Client: The target is a catechol 2,3-dioxygenase-like lactoylglutathione lyase family enzyme from Chitinibacteraceae.

Target sequence: MTWTFDHVSLNASGQQEIARFFGDVLGWQPGYRPDFGFDGQWLYNGEQAAVHLLARPGTTPHVTFAHLAFRTDEAAEAVIERVRDSGYRWQAGRHPDKPAAQIFVELPGGVVLELEAPLTTPTGSPNEPTK

Starting minibinder: MKVRLFPFTREQRKRLLELVEFAESLGFTVEEDGILKLRYREGPPVAYAPSLDGSSLFGIFLNSLAVNPRDESVPEEVVEKLEEAAEELFSSR

Backbone model:
């Protein structure tokens, strides 16, 4: 199994101006973005959403690095076990659009990685309508 | 033991405190350092979730509880009770 670079996430206030820069200079335009429950934009290099903007409050443009993201076809359950065994701080959640886990881990010094891997078996109860 | 993920909605996030209180009744203790961890007795962390105070080490809200015990660190029955409580609290009603 191999790992593929998926995207860079950036924290951005005044994000329309930031997105315009990527559009004007790199040709990367906003496109489809799943509903994560918070605001943001995905900027596309062709079919790849290469940059994810995480919206921060304010109209003044300001950008900071958030995290790097990689994906694999290896089962998420195995990846999570190895992340737990690393001893670093971590969390995992279920991807909103697909049967995959999003796994966040902090490296020494504060760099955050996002690891995406497919879930091979159901975990927990699926979301069901409220009554 | 196999890892389990229990996603919850933004509205269900408030129920995480109920889960923690139940977990404490089973013998877990809570530890927070930018994320929430549940330990059983003197063992390594068994479960991981967003901090109760609304802070986030990762700069985003991951609305999910992960239960991922190391082998032999906690009785299987205790893990099962924690997982059953998570299913009940975080499933849709």
């Amino acid at each position: 199994m191999t790992w593929t670079f998926d995207h860079v996430s950036l924290n951005a206030s005044g994000q329309q101006e930031i997105a315009r820069f990527f559009g004007d200079v790199l040709g990367w335009q906003p496109g489809y973005r799943p509903d994560f429950g918070f605001d943001g934009q995905w900027l596309y290099n062709g079919e790849q959403a290469a940059v994810h903007l995480l919206a921060r409050p304010g109209t003044t443009p300001h950008v900071t690095f958030a995290h790097l993201a990689f994906r694999t076809d290896e089962a998420a359950e195995a990846v999570i076990e190895r992340v737990r065994d690393s001893g670093y701080r971590w969390q995992a959640g279920r991807h909103p659009d697909k049967p995959a886990a999003q796994i966040f881990v902090e490296l020494p010094g504060g760099v955050v990685l996002e690891l995406e891997a497919p879930l091979t078996t159901p975990t927990g109860s699926p979301n069901e309508p409220t009554k | 033991m196999k890892v389990r993920l229990f996603p919850f909605t933004r509205e269900q996030r408030k129920r995480l405190l109920e889960l923690v209180e139940f977990a404490e009744s089973l013998g877990f203790t809570v530890e927070e350092d930018g994320i929430l961890k549940l330990r059983y007795r003197e063992g390594p962390p068994v479960a991981y979730a967003p901090s109760l105070d609304g802070s986030s080490l990762f700069g985003i809200f991951l609305n999910s509880l992960a239960v991922n015990p190391r082998d032999e660190s906690v009785p299987e029955e205790v893990v099962e009770k924690l997982e059953e409580a998570a299913e009940e609290l975080f499933s849709s009603r």

Consultant: None of these binders has been made or tested, so all structures and binding effects are predictions.

Client: What do Leu57→Pro and Leu62→Ile, both in a binder loop, do to the starting design?

Consultant: Predicted binding is much stronger, and this variant becomes the template, the design that further changes build on. Pro57 rests against target Arg89, which leucine only grazed. Ile62 keeps leucine's contacts with target Gln91 and Phe104, and binder Ser64 gains a hydrogen bond to the target's Ala92 backbone. Proline and branched isoleucine may steady the loop, but neither can be credited alone.

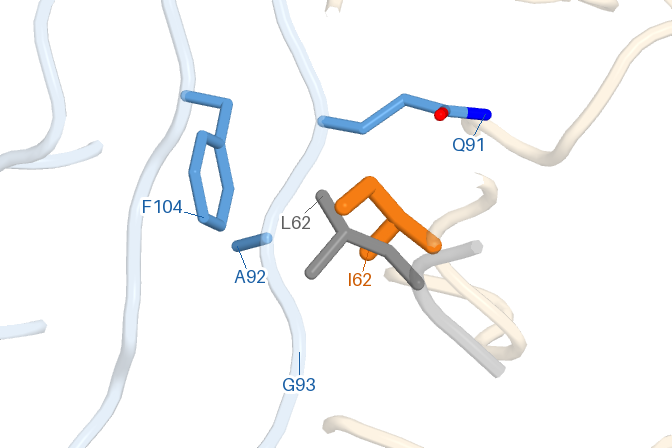
Leu62→Ile beside target Gln91, Ala92 and Phe104, with the old side chain gray, the new one orange and target residues blue. Each close-up shows one of several predicted models, with close polar atoms joined by dashes; the text counts only contacts that most of the models share.

Client: What about Phe8→Trp with Arg70→Leu?

Consultant: That is a far poorer predicted binder, with no reliable placement on the target. Binder Phe8 had no steady contact, but Arg70 lay against target Arg84 and formed a salt bridge with Asp85. Leucine cannot make that bridge, which may matter, though the bulkier tryptophan could also be responsible.

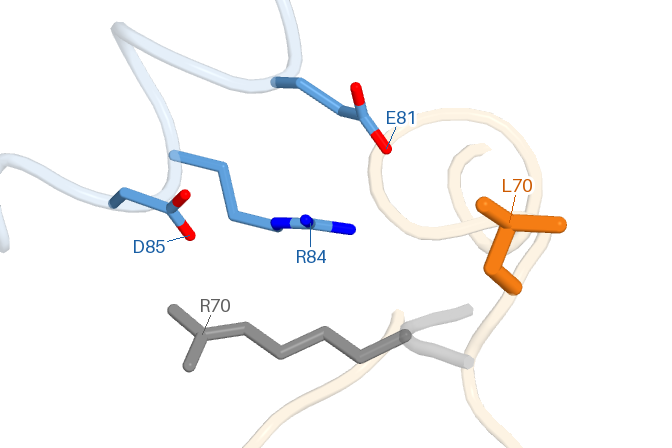
Arg70→Leu, overlaid on the template's pose, near target Glu81, Arg84 and Asp85.

Client: And Val3→His with Glu87→Gln?

Consultant: Predicted binding is greatly reduced, and no convincing complex emerges. Binder Val3 sat against Glu77 and Ile80 on a target helix, where a larger, more polar histidine may fit badly. Glu87, in a binder helix, only brushed target Gly124 and Ser125. The two effects cannot be separated.

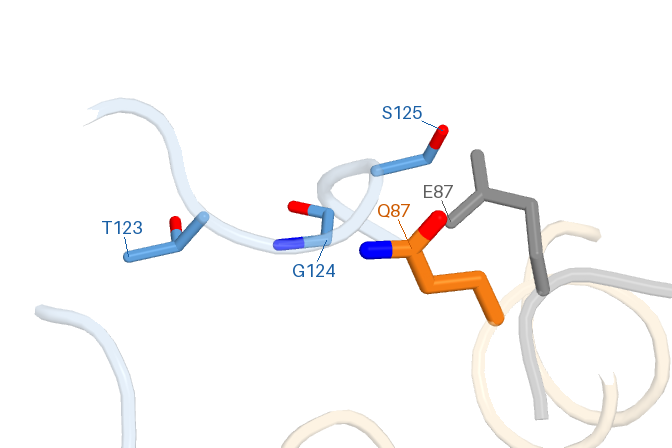
Glu87→Gln, overlaid on the template's pose, near target Thr123, Gly124 and Ser125.

Client: How do Ala49→Leu and Phe58→Leu fare?

Consultant: Predicted binding is much weaker. Binder strand position 49 keeps its backbone hydrogen bond to target Gln91. In the loop, Phe58 spanned target Arg89, Trp90, Gln91, Phe104, Val105 and Val112; leucine reaches Glu106 but loses Arg89, Val105 and Val112. The aromatic ring probably fills this largely hydrophobic site better, although Leu49 may contribute to the loss.

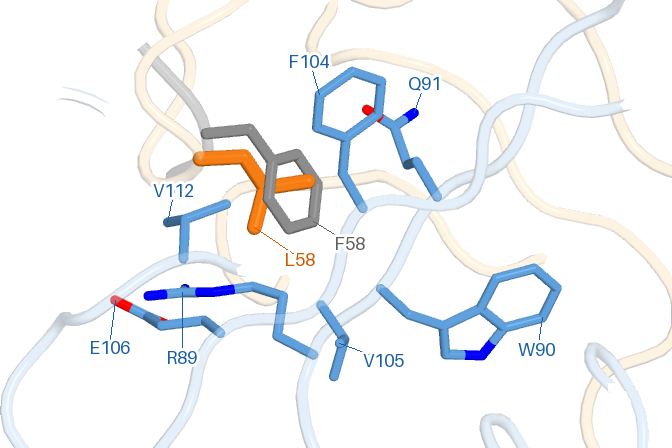
Phe58→Leu among target Arg89, Trp90, Phe104, Val105 and Val112.

Client: What happens with Phe6→Asp and Ala66→Gly, both in binder strands?

Consultant: The variant is a much poorer predicted binder and has no dependable pose. Phe6 touched target Gly124, and Ala66 touched target Trp90. Both changes remove nonpolar surface, and aspartate and glycine both tend to destabilize strands, so the binder's fold may suffer too.

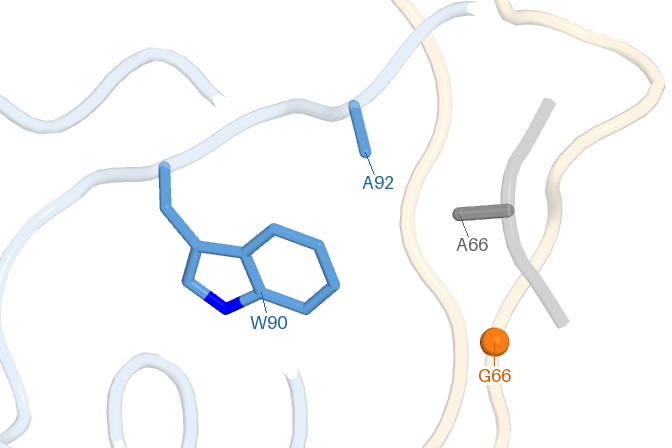
Ala66→Gly, overlaid on the template's pose, near target Trp90 and Ala92.

Client: What about Met1→Gln alone?

Consultant: Predicted binding drops sharply, and the binder's position becomes uncertain. This terminal methionine had no steady contact with the target, so the contacts do not explain the result.

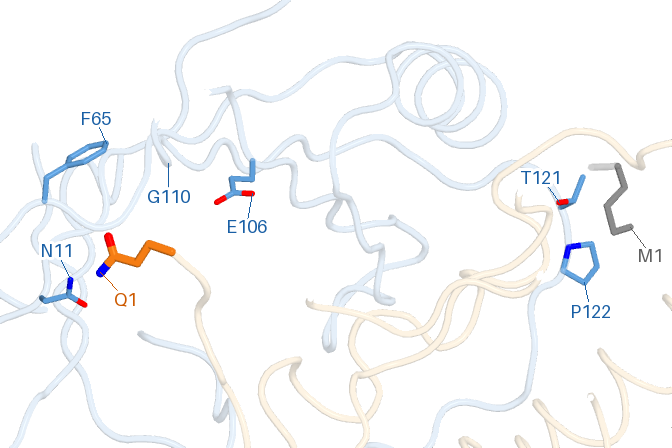
Met1→Gln, overlaid on the template's pose, with target Phe65, Glu106, Thr121 and Pro122.

Client: And Leu5→Arg, in the binder's first strand?

Consultant: Predicted binding is far weaker, with no trustworthy pose. Leu5 nestled against target Ala92, Leu119 and Thr123, while its backbone hydrogen-bonded to that of Gly124. A long, charged side chain probably suits this mostly nonpolar patch poorly.

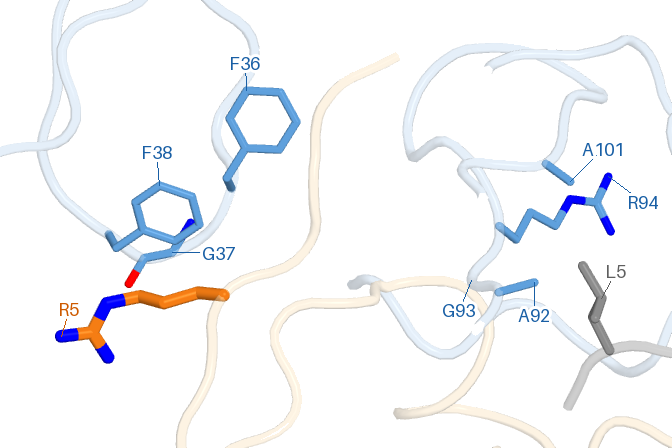
Leu5→Arg, overlaid on the template's pose, near target Ala92, Gly93, Arg94 and Ala101.

Client: What do Pro7→Val and Ser64→His do?

Consultant: They give a poorer predicted binder. Val7, like proline, only skims target Arg94. His64 trades serine's hydrogen bond to the target's Ala92 backbone for one to the Arg94 backbone, and leans on Gly93 and Arg94. Binder Ala66 loses target Trp90, so the new contacts may come at the expense of the neighboring fit.

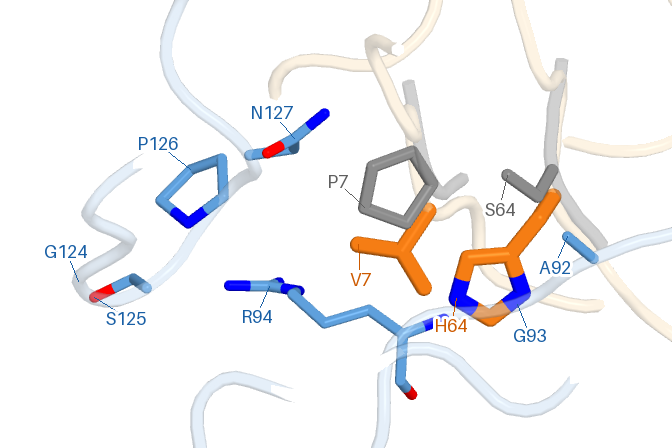
Ser64→His and Pro7→Val near target Ala92, Gly93, Arg94 and Gly124.

Client: How about Asp33→Pro, in a binder loop?

Consultant: Predicted binding is reduced. Asp33 held target Arg89 through a salt bridge and a backbone hydrogen bond, whereas proline, which has neither a charge nor a backbone NH, hardly reaches it. Binder Ser64 and Ala66 also lose their links to target Ala92 and Trp90. An acidic partner seems to suit Arg89.

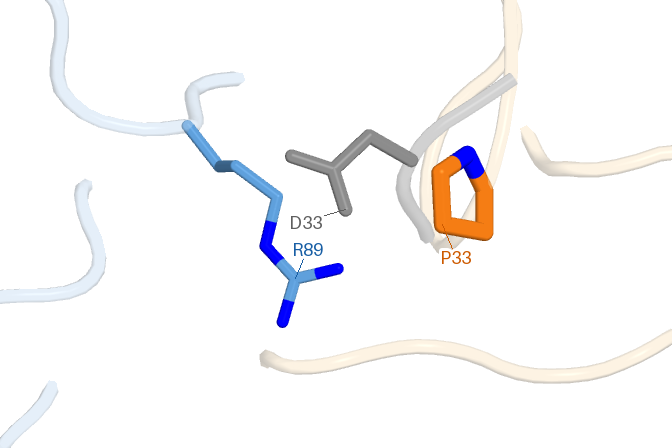
Asp33→Pro beside target Arg89.

Client: And Ile35→Leu, in the same loop?

Consultant: Predicted binding is weaker. Ile35 lay against target Arg89 and Gln91; leucine keeps Gln91 but swaps Arg89 for Trp90. Hydrogen bonds rearrange as well: binder Ile62 and Ser64 gain backbone bonds to target Gln91, while Ala49 loses its bond to Gln91, Ser64 to Ala92 and Asn68 to Arg84. Since the two side chains are isomers, shape is the likely cause.

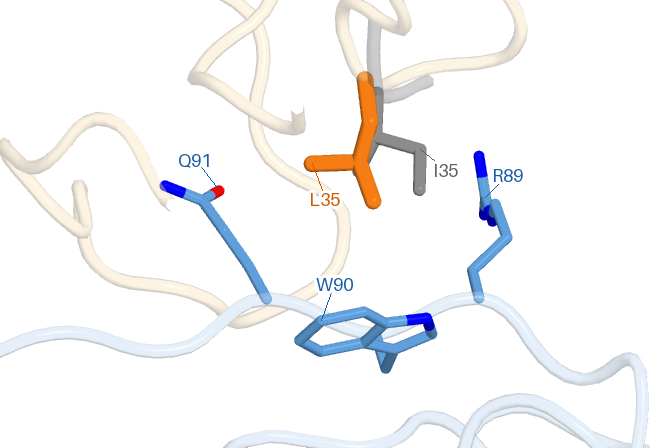
Ile35→Leu beside target Arg89, Trp90 and Gln91.

Client: What about Ile35→Val with Ile62→Pro?

Consultant: This is a far poorer predicted binder. Both residues keep their target partners, Arg89 and Gln91 for position 35, and Gln91 and Phe104 for position 62, but binder Ser64 loses its hydrogen bond to target Ala92. Proline may distort the loop, or the smaller side chains may fit loosely; the contacts alone hardly explain so large a drop.

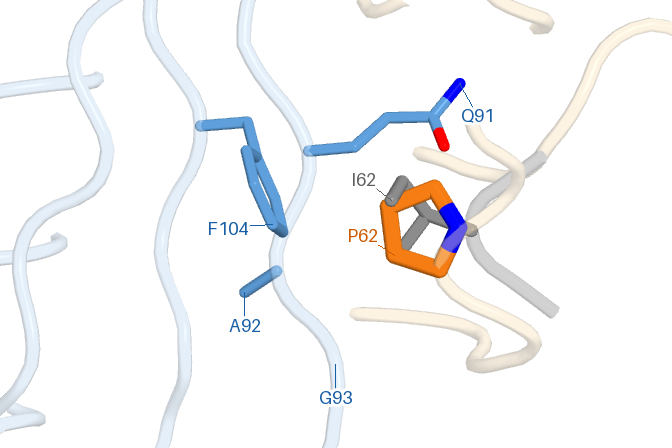
Ile62→Pro near target Gln91, Ala92, Gly93 and Phe104.

Client: And Arg4→Gln with Ile62→Leu?

Consultant: Predicted binding is greatly reduced, and no clear pose is found. Binder Arg4 only grazed target Pro122, Thr123 and Gly124, while Ile62 sat on Gln91 and Phe104. Restoring leucine may undo part of the earlier gain, but the starting design did dock with Leu62, so removing the arginine could matter too.

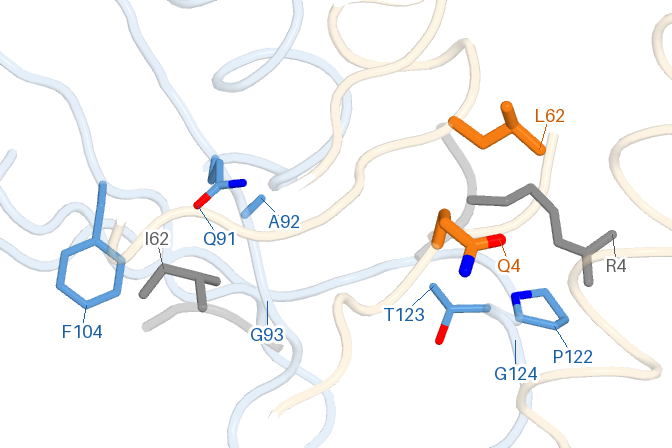
Ile62→Leu and Arg4→Gln, overlaid on the template's pose, near target Gln91, Phe104, Pro122 and Thr123.

Client: How do Pro7→Ile and Gly34→Gln turn out?

Consultant: Predicted binding is weaker. Ile7 now presses on target Arg94 and Gln34 on target Arg89, where the old residues made only glancing contact. Yet binder Ala66 loses target Trp90, as in the other variant that replaced Pro7. Proline and glycine may be setting useful backbone shapes, though neither change is isolated.

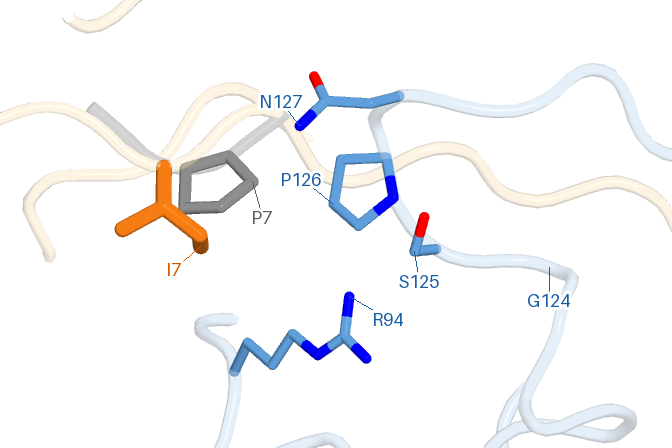
Pro7→Ile near target Arg94, Gly124 and Ser125.

Client: What does Leu5→Ser do?

Consultant: It makes a much poorer predicted binder, without a credible pose. Serine is too short and polar to cover target Ala92, Leu119 and Thr123 as leucine did. Together with the arginine result, this suggests that binder position 5 needs a hydrophobic side chain.

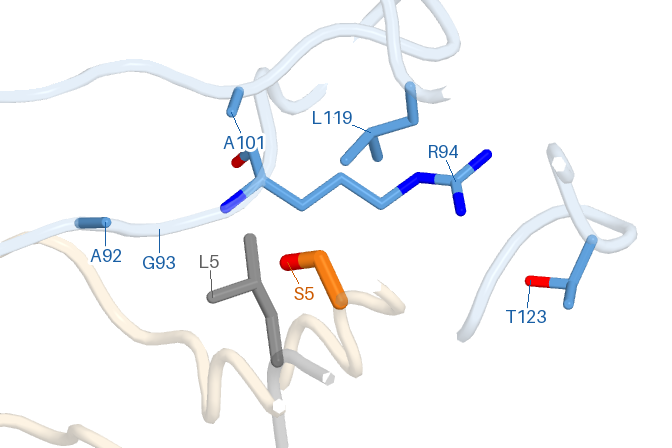
Leu5→Ser, overlaid on the template's pose, near target Ala92, Leu119 and Thr123.

Client: And Asn68→Glu, in a binder strand?

Consultant: Predicted binding is improved, and this variant becomes the template. Asparagine's hydrogen bond to target Arg84 becomes a salt bridge, plausibly a firmer link to that positive side chain. Elsewhere, binder Lys2 meets target Glu77, Leu5 reaches Ala101 and Asn63 hydrogen-bonds to the Arg94 backbone, although Ser64 lets go of Ala92.

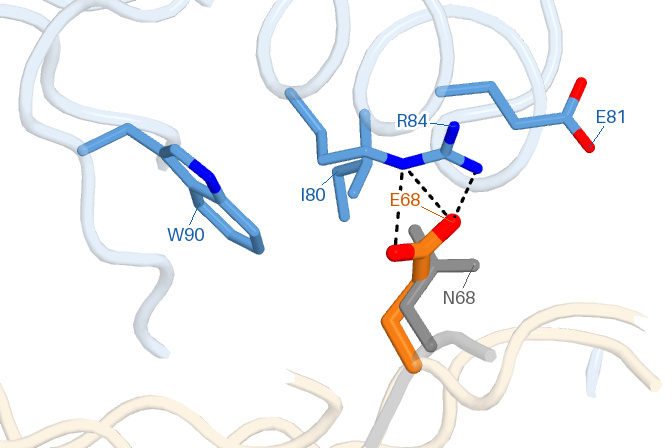
Asn68→Glu near target Ile80, Glu81, Arg84 and Trp90.

Client: What about Glu68→Arg?

Consultant: Predicted binding is far weaker. Arginine forms a salt bridge with target Glu81, but it replaces the bridge to Arg84 with a close approach of like charges. The binder shifts, and its Asn63 and Ser64 lose their hydrogen bonds to the target's Arg94 backbone. Repulsion from Arg84 is a likely cause.

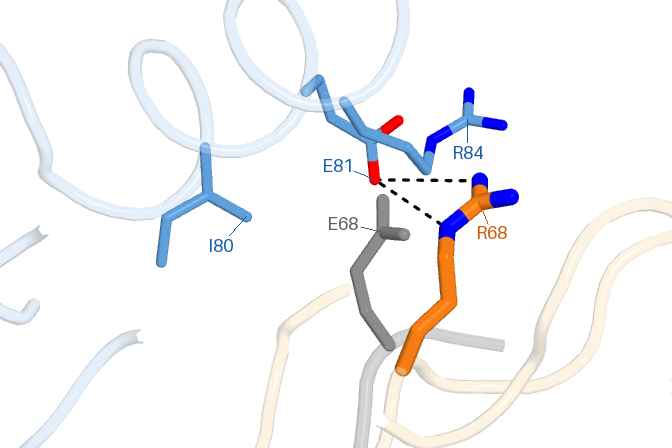
Glu68→Arg near target Ile80, Glu81 and Arg84.

Client: And Ala66→Val with Glu68→Val?

Consultant: That is a better predicted binder, and both changes are kept. Val66 retains alanine's contact with target Trp90 and adds Ala92. Val68 gives up the salt bridge but fits against target Ile80, Arg84 and Trp90, with a backbone hydrogen bond to Arg84. Valine favors strands, and covering this nonpolar surface may outweigh the lost charge pair, though the credit cannot be divided between the two changes.

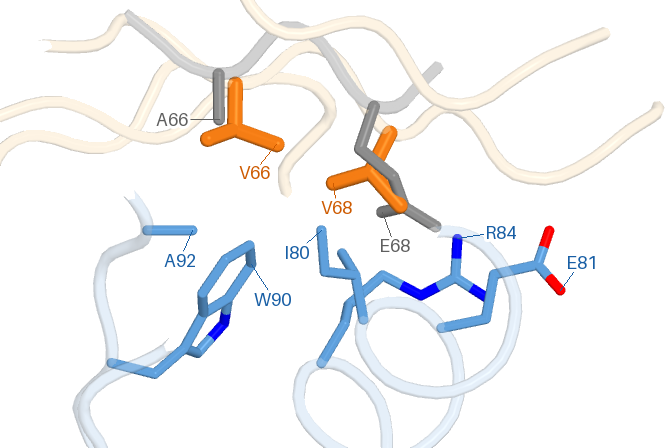
Glu68→Val and Ala66→Val near target Ile80, Arg84, Trp90 and Ala92.

Client: Which design is best overall?

Consultant: That last variant. It carries Leu57→Pro, Leu62→Ile, Ala66→Val and Asn68→Val relative to the start, and is a far better predicted binder with a confidently modelled interface.

Final sequence: MKVRLFPFTREQRKRLLELVEFAESLGFTVEEDGILKLRYREGPPVAYAPSLDGSSPFGIFINSLVVVPRDESVPEEVVEKLEEAAEELFSSR

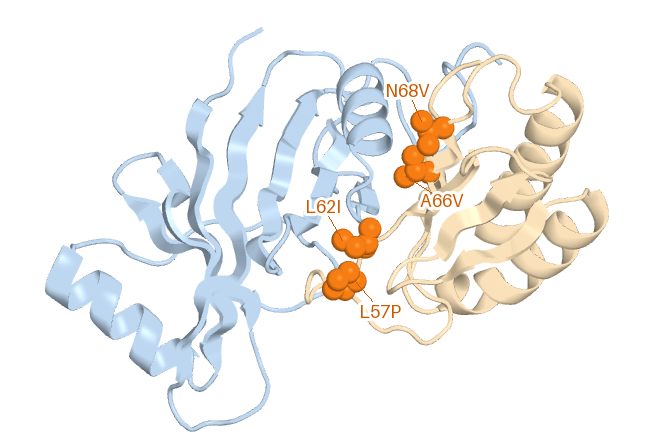
The final complex, with the target pale blue, the binder pale orange and side chains that differ from the start as orange spheres.

Client: So what does this target want from a binder?

Consultant: The predictions favor well-fitted hydrophobic side chains along the target's Trp90 to Arg94 strand and its surroundings. On the binder, that means aromatic Phe58 against target Trp90, Phe104 and Val112, isoleucines at 35 and 62 beside Gln91, Leu5 against Leu119, and Pro57 on Arg89. Valines at 66 and 68 cover target Trp90, Ala92 and Ile80. Around these, the predictions favor acidic Asp33 near target Arg89 and basic Arg70 paired with target Asp85. Several of these preferences rest on paired changes and are tentative.

They disfavor polar or charged residues at binder position 5, arginine at 68, proline at 33 and leucine at 35. Shrinking positions 58 or 66, or replacing Pro7 or Ile62, also looks risky, and even Met1, with no steady contact, is best left alone.